Mutating an antibody Fv against a Rieske domain protein

The target was a Rieske domain-containing protein from Pseudomonadota, of a family known for carrying an iron-sulfur cluster. Its site consisted mostly of loops and strands, with histidines and hydrophobic side chains lying among charged ones.

Target sequence: MTWKPIARVADVPSGTVKACRIENIPVALYNLDREFFATHDICTHAHACLSDGYLEDGKIECPLHQGLFDVRTGKALSGPVDVDLQTFAVRIEGDEVLVNVE

Starting Fv: VH: QVQLQQSGPRLVRPSQTLSLTCAISGDSITNAYSIWSWIRQSPSRGLEWLGRTFYIFTWVDDYAVSVKSRITVNPDTSRNQFTLQLNSVTPEDTALYYCARESIDREEPRGAFHYWGQGTLVTVSS VL: QSALTQPASVSGSPGQSITISCTGTSSDDRFGNYVSWYQQHPDKAPKVLLYEVSKRPSGVSSRFSGSKSGNTASLTISGLQAEDQADYHCSSILDGKYTVFGGGTKLTVL

Predicted complex (target, then binder):
């Protein structure tokens, strides 16, 4: 139950995704109009990081095969992906973004 | 660094199950950057990827079409190892079997098998 | 039939450059950027020479270089040396899930 700083707010402009890491846990951090969300960074279908993909309308597209996930819920939205992403709780404290990877 | 140590029988009778174990040191089987595979090599077919398993808060398995009906790759988190089970073997399954690790970490050779077990020559014969 | 086609053998003299090809069968774009090359000496496991088409792991000589054009990847070995005599394998990842290997190429150093 430990909150860990993972990025500064200024380092994740609105409409972007940033690759982050907590130890050996790859984390994708999304800024949707100053609201932050976090998922596991590894696509559940393919050998790819989602932070290398395309973020639009609260959906992240895998760069290799265009599978879509909802960044708020982690839900797989379209083939070829059919396994949901793990999500992580996010909290803002001052100018830092914190996540809980429990 | 990462080391893969294989174990298992070298002789298996036709129609039985081939079972091999790969023990991991220097990494965790639940490391989300790591993908754990079985690969075999024979003179007639060369290198042949059989399947993989990896953990991303759920277990994902992928198997080669040629063996999909007969293969299972099982992780064992308590022992930090993974196994190959190949059912209903025939002499055509005689090969040198390797376990191997690949990574999707940007700071490692992505998409390549950088770490291999020592290999286990399995003969399927009466 | 392998999903990736390599020549069965190639040869060259010390000091020369040689190139080994790896061609995917495809009417689609499955032959992506995850092309890898392996060197295998007798009785040893394969060793990575190149990954992501042209990148070299630490400790691999700059004599090994790679490229890709269309559905064909190439491994070039410059300044050929006797210890380069080995088997060479290419691999790629289909649909982001399935690793496929070429049939292998035996390099003879004359």
């Amino acid at each position: 139950m430990t909150w860990k700083p993972i990025a500064r707010v200024a380092d994740v402009p609105s409409g972007t995704v940033k690759a982050c890491r907590i130890e050996n846990i790859p984390v994708a951090l999304y800024n949707l109009d100053r609201e932050f969300f976090a998922t596991h960074d590894i696509c559940t279908h393919a050998h790819a990081c989602l932070s290398d993909g395309y973020l639009e309308d609260g959906k992240i597209e895998c760069p290799l095969h265009q599978g879509l996930f909802d960044v708020r819920t982690g839900k797989a939205l379209s083939g070829p992906v059919d396994v949901d992403l793990q999500t992580f709780a996010v909290r803002i404290e001052g100018d830092e973004v914190l996540v809980n990877v429990e | 660094q990462v080391q893969l140590q294989q174990s298992g029988p070298r002789l298996v009778r036709p129609s039985q199950t081939l079972s091999l174990t790969c023990a991991i040191s220097g990494d965790s089987i639940t490391n989300a950057y790591s993908i754990w595979s079985w690969i075999r090599q024979s003179p007639s077919r060369g290198l042949e990827w059989l399947g993989r398993t990896f953990y991303i808060f759920t277990w994902v398995d992928d198997y080669a079409v040629s063996v999909k009906s007969r293969i299972t790759v099982n992780p064992d988190t308590s022992r930090n190892q993974f196994t190959l089970q190949l059912n209903s073997v025939t002499p055509e399954d005689t090969a040198l079997y390797y376990c191997a690790r690949e990574s999707i970490d940007r700071e490692e050779p992505r998409g390549a098998f950088h770490y291999w077990g020592q290999g286990t020559l399995v003969t399927v014969s009466s | 039939q392998s999903a990736l086609t390599q020549p069965a053998s190639v040869s060259g003299s010390p000091g020369q450059s040689i190139t080994i090809s790896c061609t995917g069968t495809s009417s689609d774009d499955r032959f992506g950027n995850y092309v890898s090359w392996y060197q295998q000496h007798p009785d040893k496991a394969p060793k990575v020479l190149l990954y992501e088409v042209s990148k070299r792991p630490s400790g691999v000589s700059s004599r090994f270089s790679g490229s890709k054009s269309g559905n064909t990847a190439s491994l070039t070995i410059s300044g050929l040396q006797a210890e380069d005599q080995a088997d060479y394998h290419c691999s790629s990842i289909l649909d982001g899930k399935y690793t496929v290997f070429g049939g292998g190429t035996k390099l003879t150093v004359l």

Residues are numbered sequentially along each chain. All structures and binding outcomes described here were computed, and none was measured.

The first step, heavy I56→F, changed a CDR-H2 residue that lay against target H40, I42 and T44. The predicted effect was negative, and the starting design remained the parent, the best design so far. The phenylalanine could not be placed reliably, so crowding by its ring is only a possible explanation.

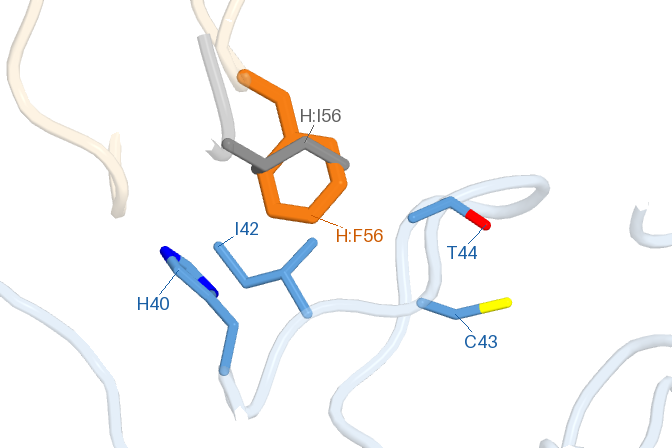
Heavy I56→F, with the old side chain gray, the new one orange, and target H40, I42 and T44 blue. Throughout, dashed lines are the polar contacts of just the one model drawn; some don't hold up in repeat predictions, and the text doesn't count them.

Heavy R106→V replaced a CDR-H3 arginine that formed salt bridges with target D41 and D52 and a hydrogen bond to S51. The variant ranked lower. Its pose was uncertain, but a short, uncharged valine presumably could not serve these polar partners.

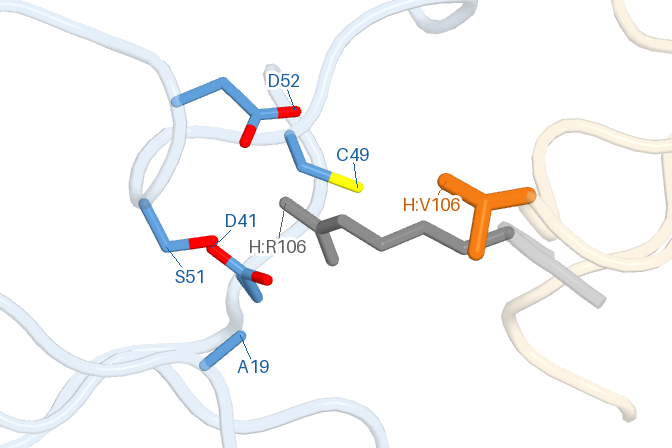
Heavy R106→V with target D41, S51 and D52.

Heavy R106→L put a longer hydrophobic residue in place of the same salt-bridging arginine. Predicted affinity fell sharply, again without a dependable pose. The two results suggested that this acidic patch called for charge and hydrogen bonding, which hydrocarbon bulk could not supply.

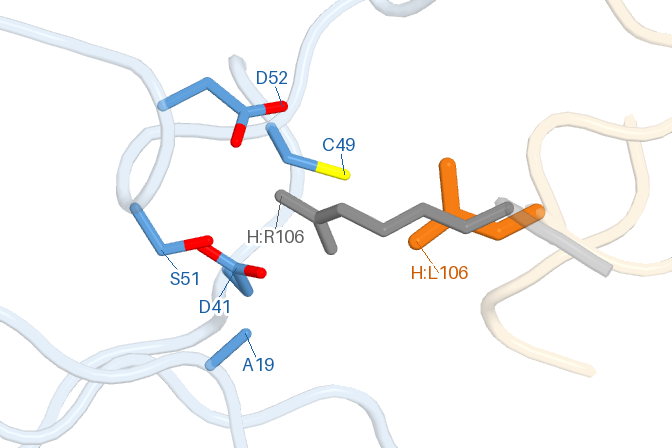
Heavy R106→L with target D41, S51 and D52.

In CDR-L1, light Y34→F removed the hydroxyl from a tyrosine with no consistent target contact. The ranking hardly moved, and the parent was kept. The phenylalanine only grazed target L64, so the hydroxyl probably mattered little.

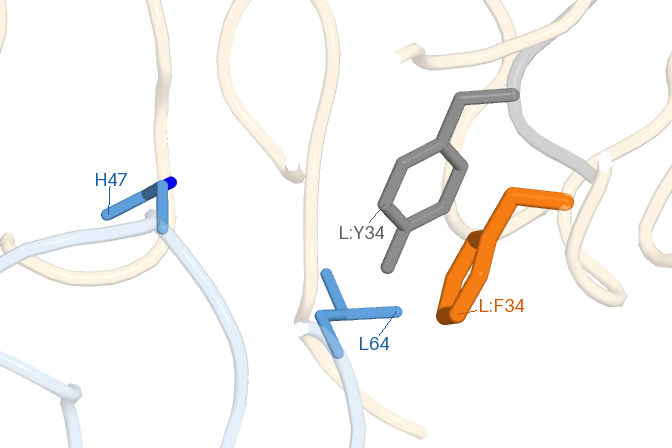
Light Y34→F with target H47 and L64.

Heavy T58→W enlarged a CDR-H2 residue that had no regular partner on the target. The predicted effect was neutral, and the mutation was left behind. Tryptophan reached target T44 and V83, but heavy Y33 lost contact with target N24, and light G96 lost its backbone hydrogen bond to target H47. Gains and losses may have cancelled.

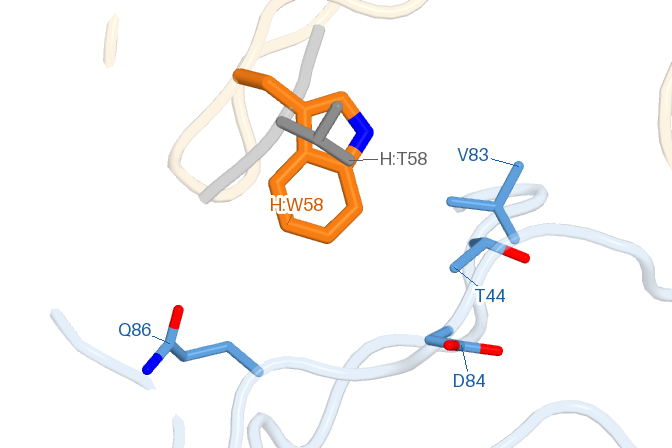
Heavy T58→W with target T44 and V83.

Next, heavy N31→H altered a CDR-H1 residue resting on target N24. This design was inferior by the score. Histidine still touched that asparagine, but nearby heavy Y33 no longer did, perhaps because the larger ring disturbed the seating of the loop.

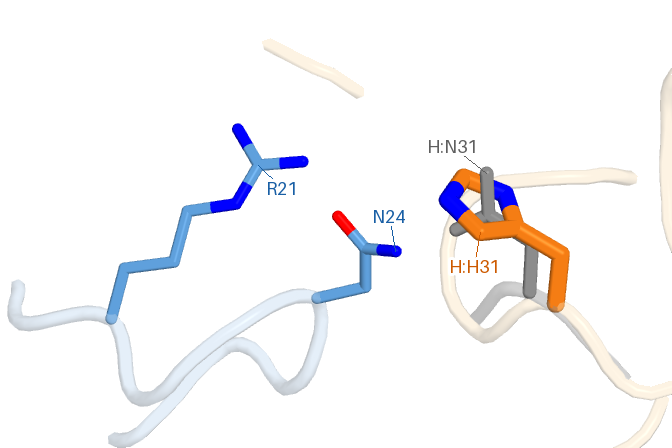
Heavy N31→H with target R21 and N24.

Heavy I104→V shortened a CDR-H3 side chain that touched target I42 and H47. Predicted affinity rose, and the variant became the parent. Valine kept only the H47 contact, and heavy R52 gained a hydrogen bond to that histidine, while heavy N31 and Y33 lost touch with target N24. Trimming one carbon may have let the histidine settle better among its neighbors.

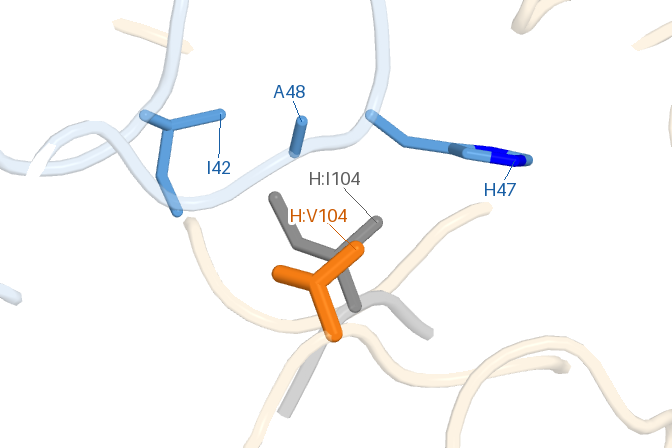
Heavy I104→V with target I42 and H47.

Heavy E102→Q neutralized a CDR-H3 glutamate that lay against target H47. The design ranked about level with the parent and was not adopted. Glutamine made the same contact, which suggested that charge counted for little here.

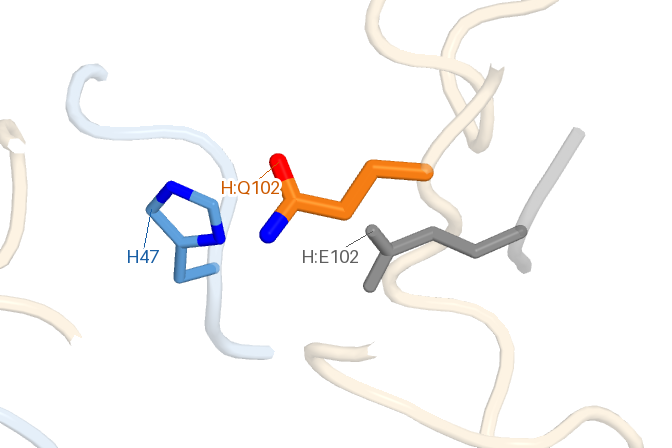
Heavy E102→Q with target H47.

Heavy I35→A cut back a CDR-H1 residue that also touched target H47. The predicted effect was strongly positive, and the mutation was carried forward. Alanine still met the histidine, heavy A32 gained backbone hydrogen bonds to target N24 and H47, and heavy N31 returned to target N24. In exchange, heavy R52 and light I93 lost their contacts with target H47, and heavy R106 its salt bridge to target D41. The smaller side chain probably allowed the CDR-H1 backbone to come within hydrogen-bonding reach.

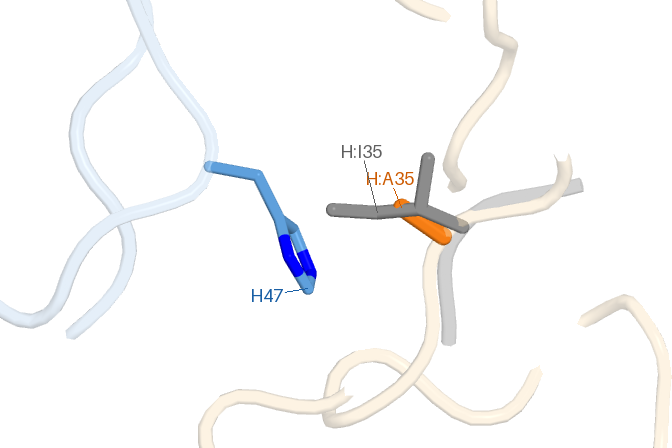
Heavy I35→A with target H47.

Heavy I56→V trimmed the isoleucine lying on target H40, I42 and T44. Predicted affinity was essentially unchanged, so the parent stood. Valine, likewise branched and aliphatic, kept those partners and seemed an adequate substitute, although the heavy A32 bond to target N24 and some packing by heavy F54 and F57 disappeared.

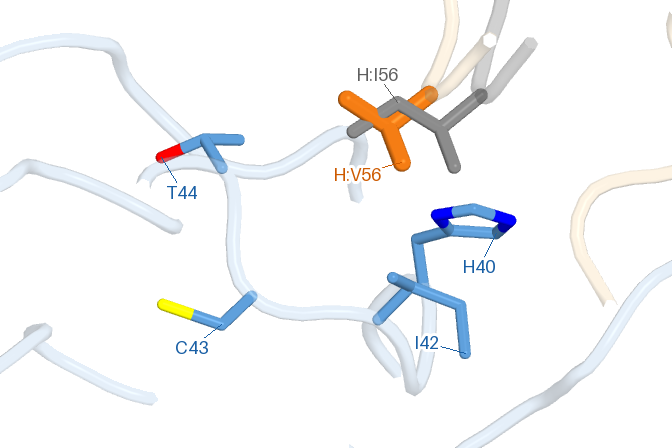
Heavy I56→V with target H40, I42 and T44.

The next step, heavy I56→Y + heavy D105→K, changed that same isoleucine together with a CDR-H3 aspartate salt-bridged to target R21. The pair ranked far lower. Tyrosine retained the isoleucine's partners, but lysine set a positive charge beside the arginine, and heavy N31, A32 and Y33 all let go of target N24. Repulsion was a plausible contributor, though this step could not separate the two mutations.

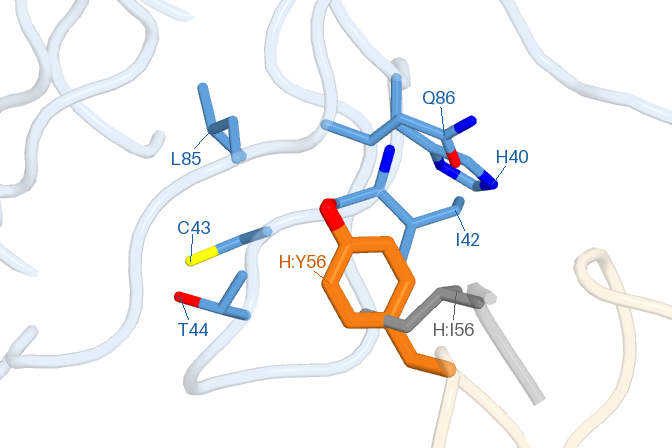
Heavy I56→Y with target H40, I42, T44, L85 and Q86.

Heavy I56→Y was then made alone, at the contact with target H40, I42 and T44. It was predicted to diminish binding greatly, so a large loss did not require the lysine. Tyrosine added contact with target L85 and a hydrogen bond to the Q86 backbone, and heavy Y33 bonded to target R21, yet CDR-H1 again released target N24. As may have happened with phenylalanine, the ring seemed to shift the Fv at a cost that new contacts could not repay.

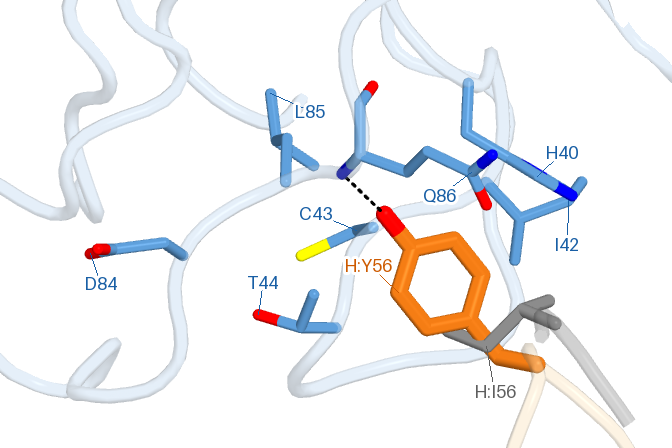
Heavy I56→Y with target H40, I42, T44, D84, L85 and Q86.

Heavy A32→G + heavy Y33→F changed adjacent CDR-H1 residues. The alanine had touched target P26 and bonded through its backbone to N24 and H47, while the tyrosine lay across target R21, N24 and P26. The result was superior by the score and became the parent. Glycine kept only the N24 bond, and phenylalanine added target I25 to the tyrosine's partners. Heavy S34 lost a backbone bond to target H47, and heavy F54 its contact with target A46. A more flexible backbone and a less polar ring may have fitted better, but neither mutation was tested alone.

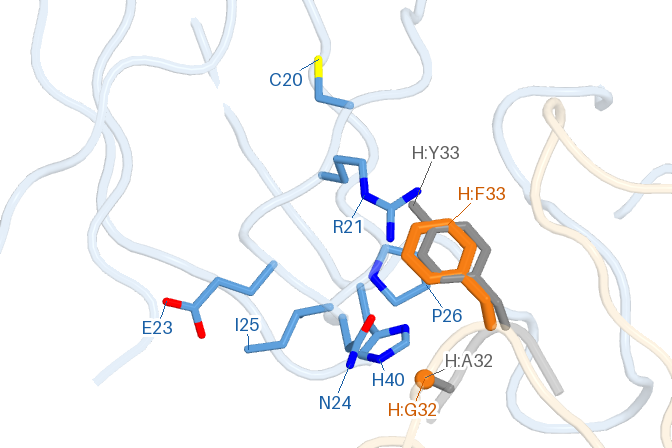
Heavy A32→G + heavy Y33→F with target R21, N24, I25 and P26.

Heavy F33→P + heavy R110→Q replaced that ring on target R21 and N24 to P26, along with a CDR-H3 arginine paired with target D52. Predicted affinity fell steeply. Proline merely brushed target N24 and I42, and glutamine found no lasting partner. Heavy N31, G32 and A35 lost contacts, while heavy R52, R106 and E107 gained some. A distorted CDR-H1, the missing salt bridge or both could have been responsible.

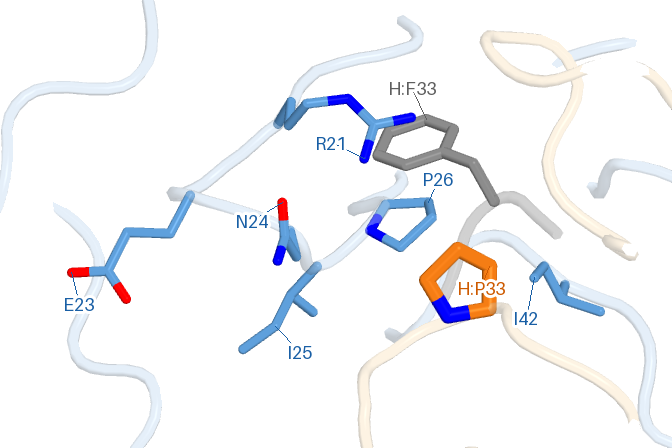
Heavy F33→P with target R21, N24, I25, P26 and I42.

Heavy F54→P removed a CDR-H2 ring that rested on target I42 and H47. The predicted effect was strongly negative. Proline touched only the histidine, and light R30 lost a salt bridge to target E61. Reduced hydrophobic cover and a constrained backbone were both likely causes.

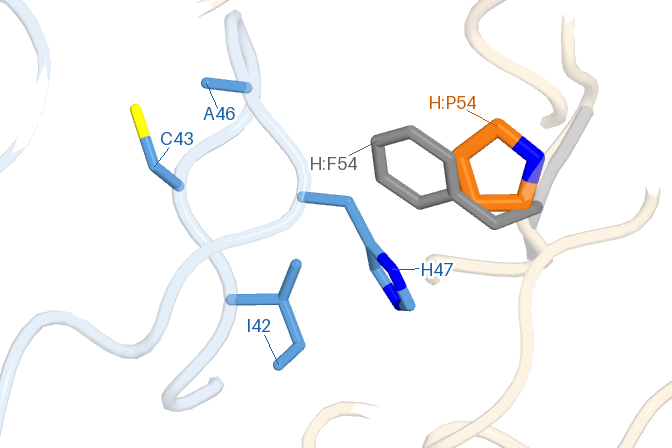
Heavy F54→P with target I42 and H47.

The best design overall carried heavy A32→G + Y33→F + I35→A + I104→V. It ranked far higher than the start, and its interface was predicted with confidence.

Final Fv: VH: QVQLQQSGPRLVRPSQTLSLTCAISGDSITNGFSAWSWIRQSPSRGLEWLGRTFYIFTWVDDYAVSVKSRITVNPDTSRNQFTLQLNSVTPEDTALYYCARESVDREEPRGAFHYWGQGTLVTVSS VL: QSALTQPASVSGSPGQSITISCTGTSSDDRFGNYVSWYQQHPDKAPKVLLYEVSKRPSGVSSRFSGSKSGNTASLTISGLQAEDQADYHCSSILDGKYTVFGGGTKLTVL

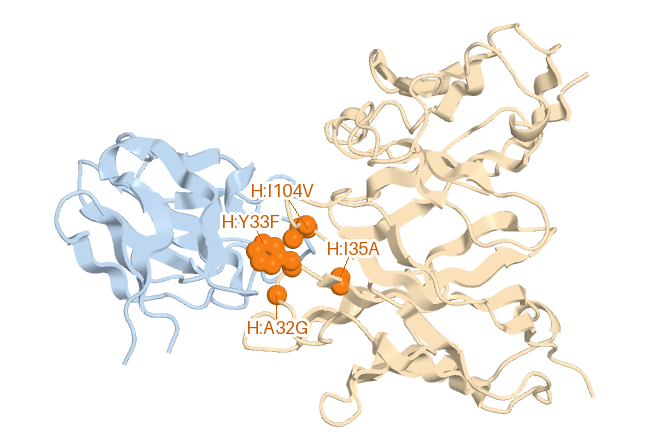
The final complex, with the target pale blue, the binder pale orange, and side chains that differ from the start as orange spheres.

Against this target, the predictions favored small side chains around its H47, alanine at heavy 35 above all and valine at heavy 104. They also favored a CDR-H1 backbone bonded to target N24, with glycine and phenylalanine together at heavy 32 and 33. Hydrophobic packing came from heavy F54 on target I42 and H47, from isoleucine or valine at heavy 56, and from the unmutated heavy F57 on target I25, H40, Q86 and F88. Complementary charges completed the modelled interface: heavy D105 at target R21, heavy R106 and R110 at target D52, and light R30 at target E61. The predictions argued against aromatic rings at heavy 56, aliphatic replacements for heavy R106 and proline at heavy 54. Proline at heavy 33, lysine at heavy 105 and glutamine at heavy 110 were also suspect, though each appeared only alongside another mutation.